Client: Which surface does my minibinder cover on its target, a DUF4440 domain-containing protein from Roseococcus?

The target sequence is: MMARRAVLPLLFLAVPARAQQHAMDVVRGDPDRRLLLEAIRPTLMRATDGPVRFTVRELRRFGDFAYGVLQPRRPDGEGTIDWTATPYRARVESGQFDNGATHVLWRRLAGGWKVEEYAVGPTEVVWTQWQRRYRLPQTLFEPGGQQ

The starting binder is: QELEEFLDVEVDRTRSGRYVAVYERVRRYRSPDGFLREVVLSEFKARFDTEEEAYAKARELARRLGVPLIQ

Modelled complex:
């Protein structure tokens, strides 16, 4: 009696990847880069009533989290957004608005990257609250930081 | 130290319905601390009626520069 070849469907039990020791930059060409930017873009398009592109100042990933600092711009011309024509006008006029610099925390979920937290033009450090709340390493929020 | 050079393109639709493409010639290297670093060597914007034209220009530019295209 010939033994049948057993094709075992190896269920790869999802062995969690080895814990990441520190945050890594999300460089150009990384497939997550576009996904992260697309996740926050509609929020800024609504807030500024128009098309938005981002200049990426910082973008890093740690596990299922990402953090970035983005400068929103119009795609055309010099790219200037008139923040006095947005809901942020009062903060602009009182000096409590950092030129629309947008700080974002994303979380990777089953349906993709989602915006978990964001702040537009903060004049105070907002990520320290996020670091504590989500138990995230300092290197996600500051390059070259100690872990 | 690895040294790599490429063309990056981002295409965005404007309020008028036309497209603006931003083309960046980028040099990527591994710094002494082991992290990848990127430097934009030059940047160029152009307007197009279609996304396809913007990406076709990206391919032409990358070919002329002799670098891969990343987007």
């Amino acid at each position: 009696m010939m033994a049948r070849r057993a094709v075992l469907p190896l269920l790869f039990l999802a062995v969690p990847a080895r814990a990441q020791q520190h945050a890594m930059d999300v460089v150009r060409g990384d497939p997550d880069r576009r996904l992260l930017l697309e996740a926050i873009r509609p929020t800024l398009m609504r807030a500024t009533d128009g098309p938005v592109r981002f200049t990426v100042r910082e973008l890093r990933r740690f596990g299922d989290f990402a953090y970035g600092v983005l400068q929103p711009r119009r795609p055309d011309g010099e790219g200037t957004i008139d923040w006095t024509a947005t809901p942020y006008r009062a903060r602009v006029e009182s000096g409590q608005f950092d030129n629309g610099a947008t700080h974002v925390l994303w979380r990777r979920l089953a349906g993709g990257w989602k915006v978990e937290e964001y702040a537009v033009g903060p004049t105070e450090v907002v990520w320290t609250q996020w670091q504590r709340r989500y138990r995230l390493p300092q290197t996600l929020f500051e390059p070259g930081g100690q872990q | 130290q690895e040294l790599e050079e490429f063309l990056d393109v981002e295409v965005d639709r404007t309020r008028s319905g036309r497209y603006v493409a931003v083309y960046e010639r980028v040099r990527r290297y591994r710094s002494p601390d082991g992290f990848l670093r990127e430097v934009v060597l030059s940047e160029f914007k152009a307007r197009f009626d279609t996304e396809e034209e913007a990406y076709a220009k990206a391919r032409e530019l990358a070919r002329r520069l002799g670098v891969p295209l990343i987007q």

Consultant: It lays three strands across a patch made largely of loops. Target Arg28 lies on one side, with Arg41, Arg53, Pro75 and Asp76 toward the other. All structures and binding outcomes here are computed predictions, and none has been measured.

Client: Taking the start as the working design, what happens with F6E/E24W?

Consultant: The modelled interaction gets much weaker. Binder Phe6, on the first strand, packs against target Arg28, while Glu24, on the second, forms a salt bridge with it. The variant has no reliable placement on the target. Losing both ring and charge pairing probably hurts, but their shares can't be separated.

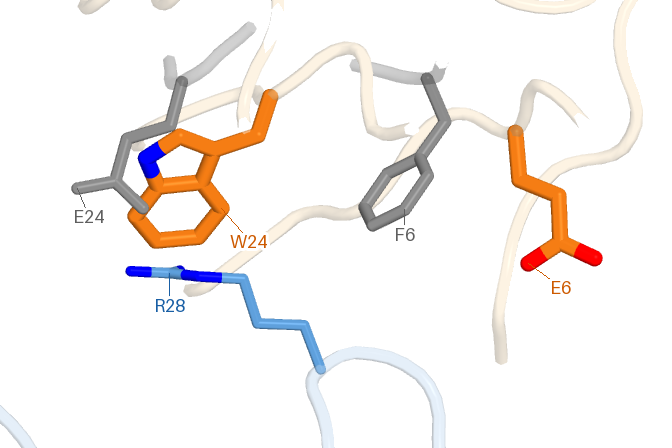
F6E/E24W near target Arg28, with old side chains gray, new ones orange and target residues blue. Throughout, dashed lines are the polar contacts of just the one model drawn; the discussion ignores those that don't recur across predictions.

Client: What about R47L?

Consultant: It is predicted to be tolerated, with no real change. Binder Arg47, on the third strand, pairs with target Asp76. Leucine makes no lasting contact, though binder Leu36 now packs against target Val27. The salt bridge seems dispensable, and the working design keeps Arg47.

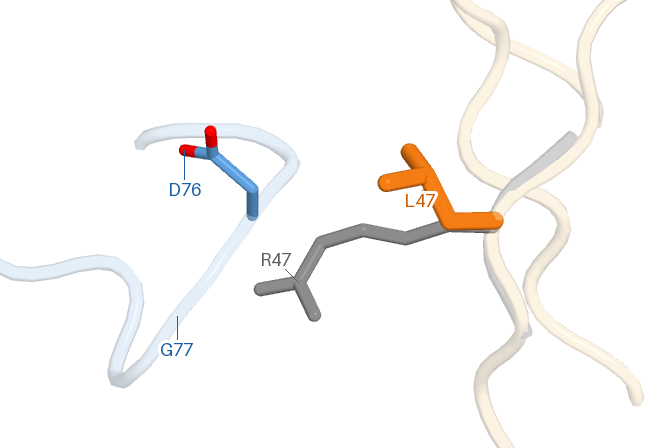
R47L beside target Asp76 and Gly77.

Client: How does R15I/I70E fare?

Consultant: It ranks far lower. Binder Arg15, in a loop, hydrogen-bonds to the backbone of target Asp49 and rests on Pro51. Binder Ile70, in the tail, only grazes target Arg28 and Gly29. Isoleucine's side chain can't supply that hydrogen bond, but with no trustworthy model of the complex, either substitution could be responsible.

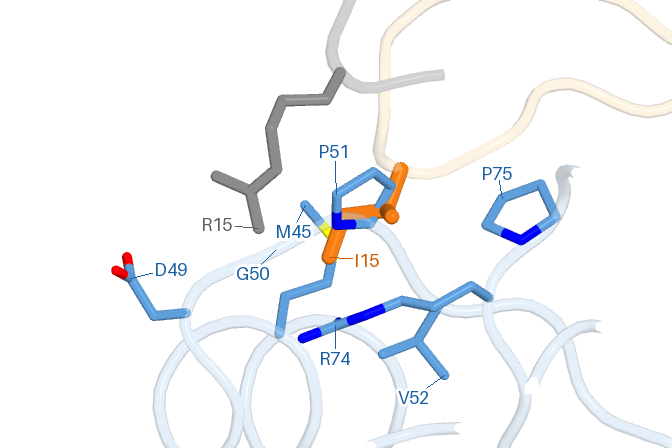
R15I overlaid on the earlier pose, near target Asp49, Pro51 and Arg74.

Client: And R28E/I70Y?

Consultant: This is expected to be a much weaker binder. The binder's own Arg28, on the second strand, packs against target Val27 and donates a hydrogen bond to the backbone of target Arg28. Glutamate is shorter and can't donate it. The variant's position is uncertain, and the bulky tyrosine may also contribute.

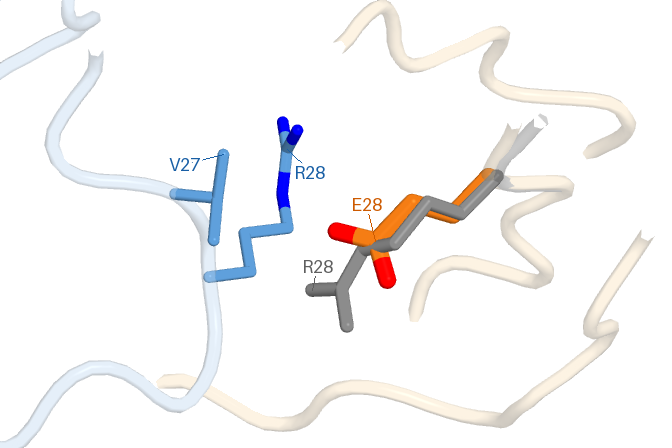
R28E overlaid on the earlier pose, beside target Val27 and Arg28.

Client: What does D12Q/E38K do?

Consultant: The pair is predicted to be severely damaging. Binder Asp12, on the first strand, bridges to target Arg41 and Arg53 and touches Pro75. Binder Glu38, on the third, packs against target Val27 and Arg28, engaging that arginine's charge and backbone. No convincing complex emerges, plausibly because lysine puts a positive charge where an acid met Arg28, though the glutamine isn't tested alone.

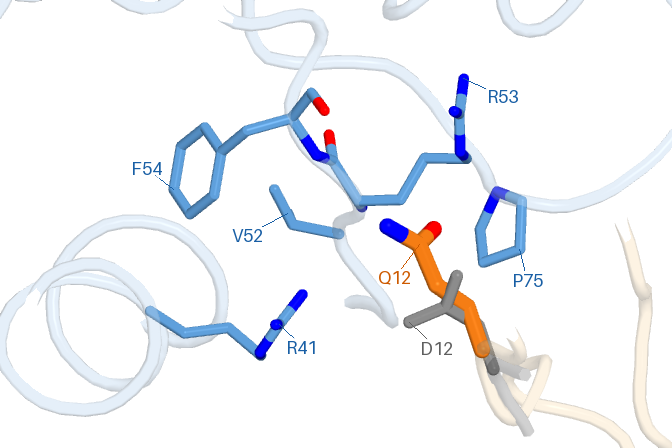
D12Q overlaid on the earlier pose, among target Arg41, Arg53 and Pro75.

Client: How about R15V/F35K?

Consultant: The modelled interaction gets weaker. Binder Val15 still rests on target Pro51 and removes a positive charge near Arg74, but loses the hydrogen bond to Asp49. On the third strand, binder Phe35 packs against target His22, whereas lysine finds no stable partner. Either loss could matter, and the working design remains the start.

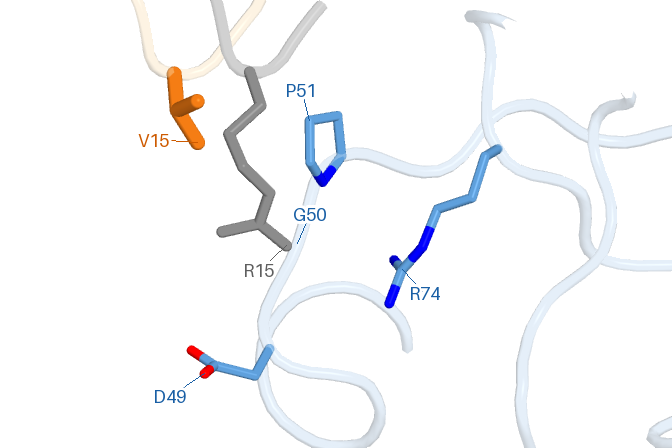
R15V near target Asp49, Pro51 and Arg74.

Client: What comes of R47Q?

Consultant: It ranks about level. Binder Gln47 only brushes target Asp76, and binder Asp12 loses its bridge to target Arg53. Together with the leucine result, this suggests that position 47 needs no charge. It brings no gain, so it isn't carried forward.

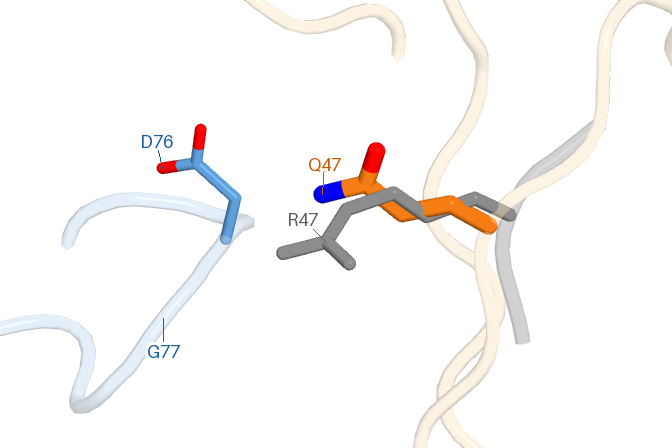
R47Q beside target Asp76 and Gly77.

Client: And F35W/K45W?

Consultant: That variant is expected to be a weaker binder. Binder Trp35 extends phenylalanine's contact with target His22 to Ala23, Met24, Asp25 and Arg60. Trp45, also on the binder's third strand, retains lysine's hydrogen bond to the backbone of target Gly77 and packs against Asp76 and Gly77. The contacts don't explain the decline, but touching more surface is evidently not enough.

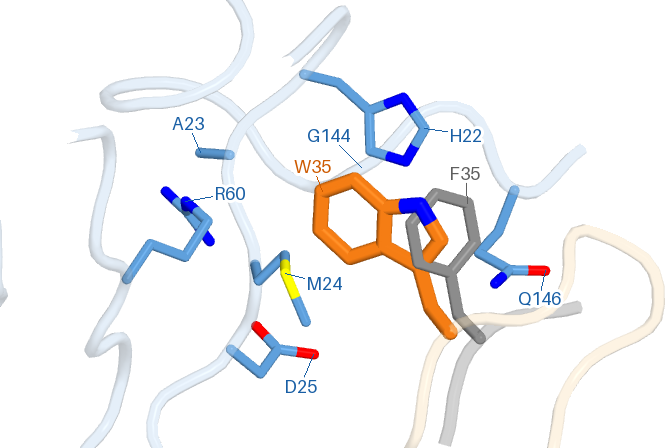
F35W with target His22, Ala23, Met24, Asp25 and Arg60.

Client: What happens with L36S/I70V?

Consultant: It ranks higher and becomes the working design. Binder Leu36, on the third strand, skims target Asp25, and serine skims both Asp25 and Val27. Binder Val70 packs against target Arg28, which isoleucine hardly reaches. Smaller side chains may let this edge settle closer, although neither substitution can be credited alone.

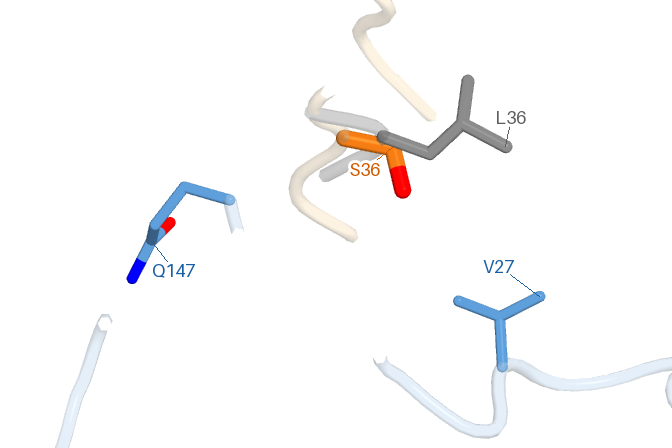
L36S near target Val27 and Gln147.

Client: What does D8F do to that design?

Consultant: Here it is predicted to be highly damaging, and it is dropped. Binder Asp8, on the first strand, packs against target Arg28 and forms a salt bridge with it. With phenylalanine there is no dependable bound arrangement, which suggests that this design relies on the acid.

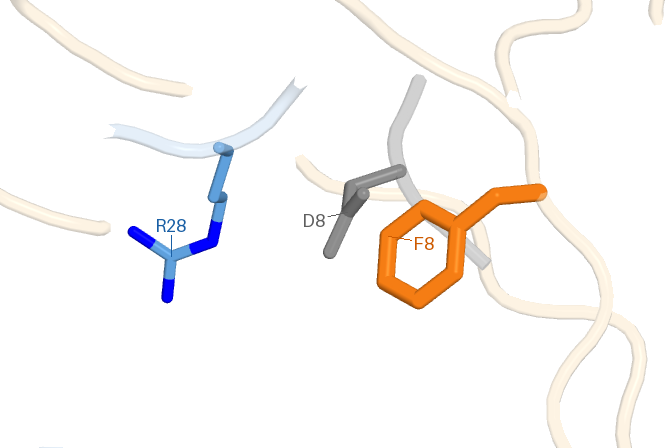
D8F overlaid on the earlier pose, beside target Arg28.

Client: How does D12F/F35R fare?

Consultant: The modelled interaction gets stronger, so both substitutions join the working design. Binder Phe12 gives up aspartate's bridge to target Arg41 and packs against Val52, Arg53 and Pro75, whose hydrocarbon portions suit a ring. Position 35 is by now marginal, with phenylalanine grazing target Gly145 and arginine grazing Asp25 and Gly144.

Elsewhere, binder Glu24 and Glu43 gain bridges to target Arg53, and binder Lys45 hydrogen-bonds to the backbone of target Pro75. Binder Thr14 and Arg15 lose their packing on target Asp76 and Pro51, respectively. Reorganization around Arg53 is a plausible explanation, but the two substitutions aren't separated.

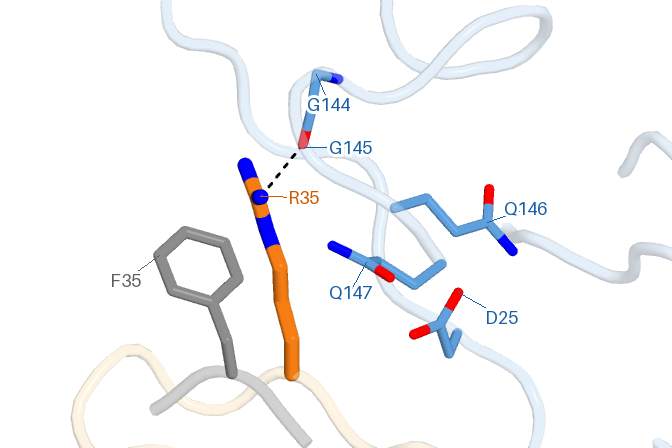
F35R near target Asp25, Gly144 and Gly145.

Client: What about D8F in this background?

Consultant: Now it is predicted to be advantageous, and it is carried forward. Binder Phe8 loses the salt bridge but packs against both target Arg28 and Arg33, and an aromatic face suits arginine's flat, charged end. Binder Glu10 gains a bridge to target Arg33, while binder Lys45 comes near the like-charged target Arg53.

The same substitution ranked far lower before D12F/F35R. Perhaps that pair secures the binder enough to spare Asp8. A substitution's value can depend on the rest of the design.

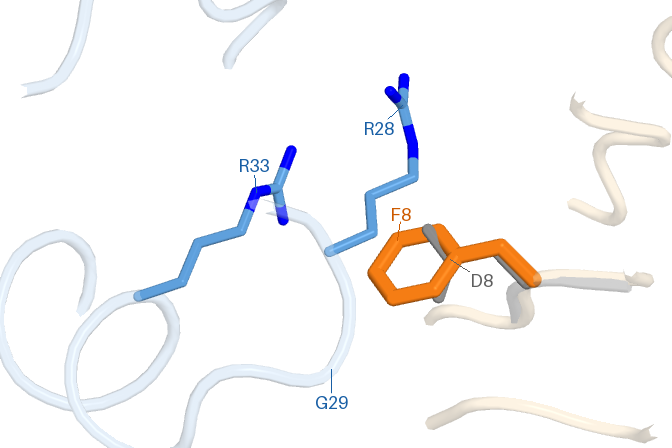
D8F with target Arg28, Gly29 and Arg33.

Client: And E24Q?

Consultant: The modelled interaction is essentially unchanged. Binder Glu24 bridges to target Arg28 and Arg53, whereas glutamine just hydrogen-bonds to Arg28. A neutral polar group appears sufficient in this design, though the working design retains glutamate.

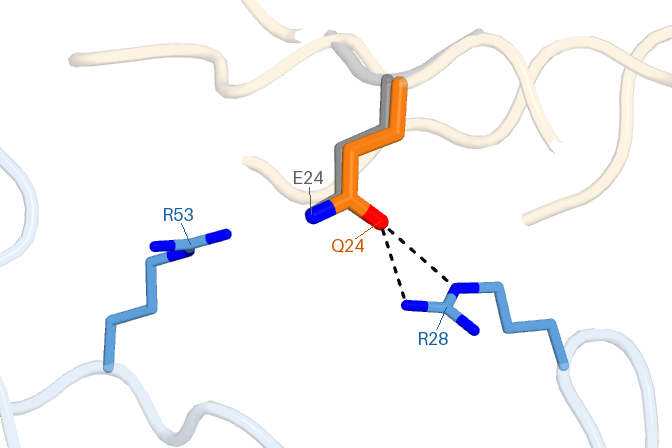
E24Q with target Arg28 and Arg53.

Client: What comes of F8I?

Consultant: It ranks far lower. Binder Ile8 still packs against target Arg28 but no longer against Arg33. Binder Glu10 loses its bridge to target Arg33, binder Arg28 its packing on target Val27, and binder Ser36 a backbone hydrogen bond to target Asp25. Binder Phe12 regains contact with target Val52, which doesn't compensate. The ring's reach and flatness seem to matter beyond hydrophobicity, so Phe8 stays.

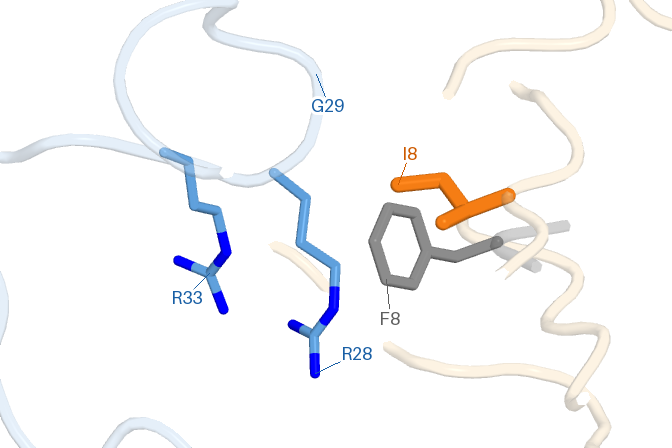
F8I with target Arg28, Gly29 and Arg33.

Client: How about S36G/K45Y?

Consultant: A much weaker binder is expected. Binder Gly36 loses the backbone hydrogen bond to target Asp25 and only brushes Arg57 and Glu58. Tyr45 has no persistent contact, giving up lysine's hydrogen bonds to the backbones of target Pro75 and Gly77. Binder Val20 also leaves target Asp76. The binder appears to shift, perhaps because glycine loosens the strand or tyrosine can't replace lysine's anchoring.

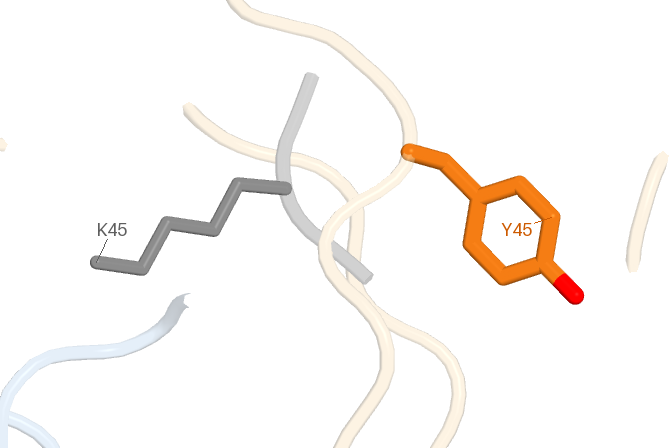
K45Y with the old binder overlaid on the new pose, and no target residue close enough to draw.

Client: And E10K/R28F?

Consultant: The modelled interaction gets far weaker. Binder Glu10, on the first strand, bridges to target Arg33 and Arg53, which would likely repel lysine. Phenylalanine can't make binder Arg28's hydrogen bond to the target backbone. The variant can't be placed reliably, so either explanation remains an inference.

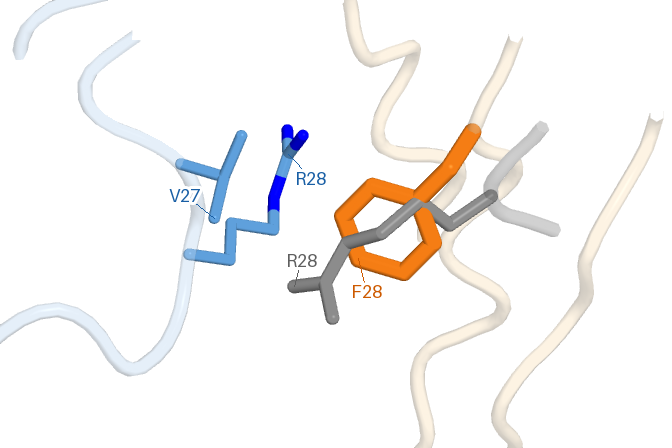
R28F overlaid on the earlier pose, beside target Val27 and Arg28.

Client: Which design comes out best overall?

Consultant: The one carrying D8F/D12F/F35R/L36S/I70V. It ranks far higher than the start, and its interface is predicted with confidence.

Its sequence is: QELEEFLFVEVFRTRSGRYVAVYERVRRYRSPDGRSREVVLSEFKARFDTEEEAYAKARELARRLGVPLVQ

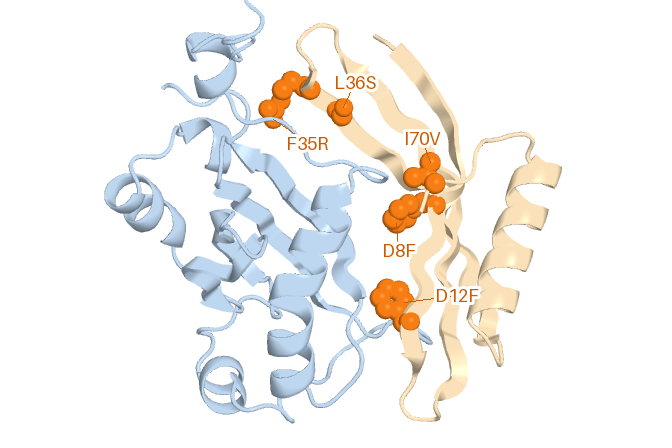
The whole final complex, with the target pale blue, the binder pale orange and side chains that differ from the start as orange spheres.

Client: So what does this target want from a binder?

Consultant: The predictions favor aromatic rings and acids arranged around its arginines. Binder Phe6 and Phe8 pack against target Arg28, with Phe8 also reaching Arg33, and binder Phe12 lies on target Arg53 and Pro75. Phe8 has the clearest support, but only once D12F/F35R is present. Binder Glu10, Glu24, Glu38 and Glu43 supply the salt bridges.

They also favor keeping binder Arg15, Arg28 and Lys45, which hydrogen-bond to the target's loop backbones, and small side chains such as Ser36 and Val70. That evidence comes from paired substitutions, so it is less certain. Position 47 accepts leucine or glutamine, and position 24 accepts glutamine.

Avoid isoleucine in place of Phe8 and, more tentatively, lysine at 10 or 38, glycine at 36, and large aromatics at 35 and 45 added merely to cover more surface.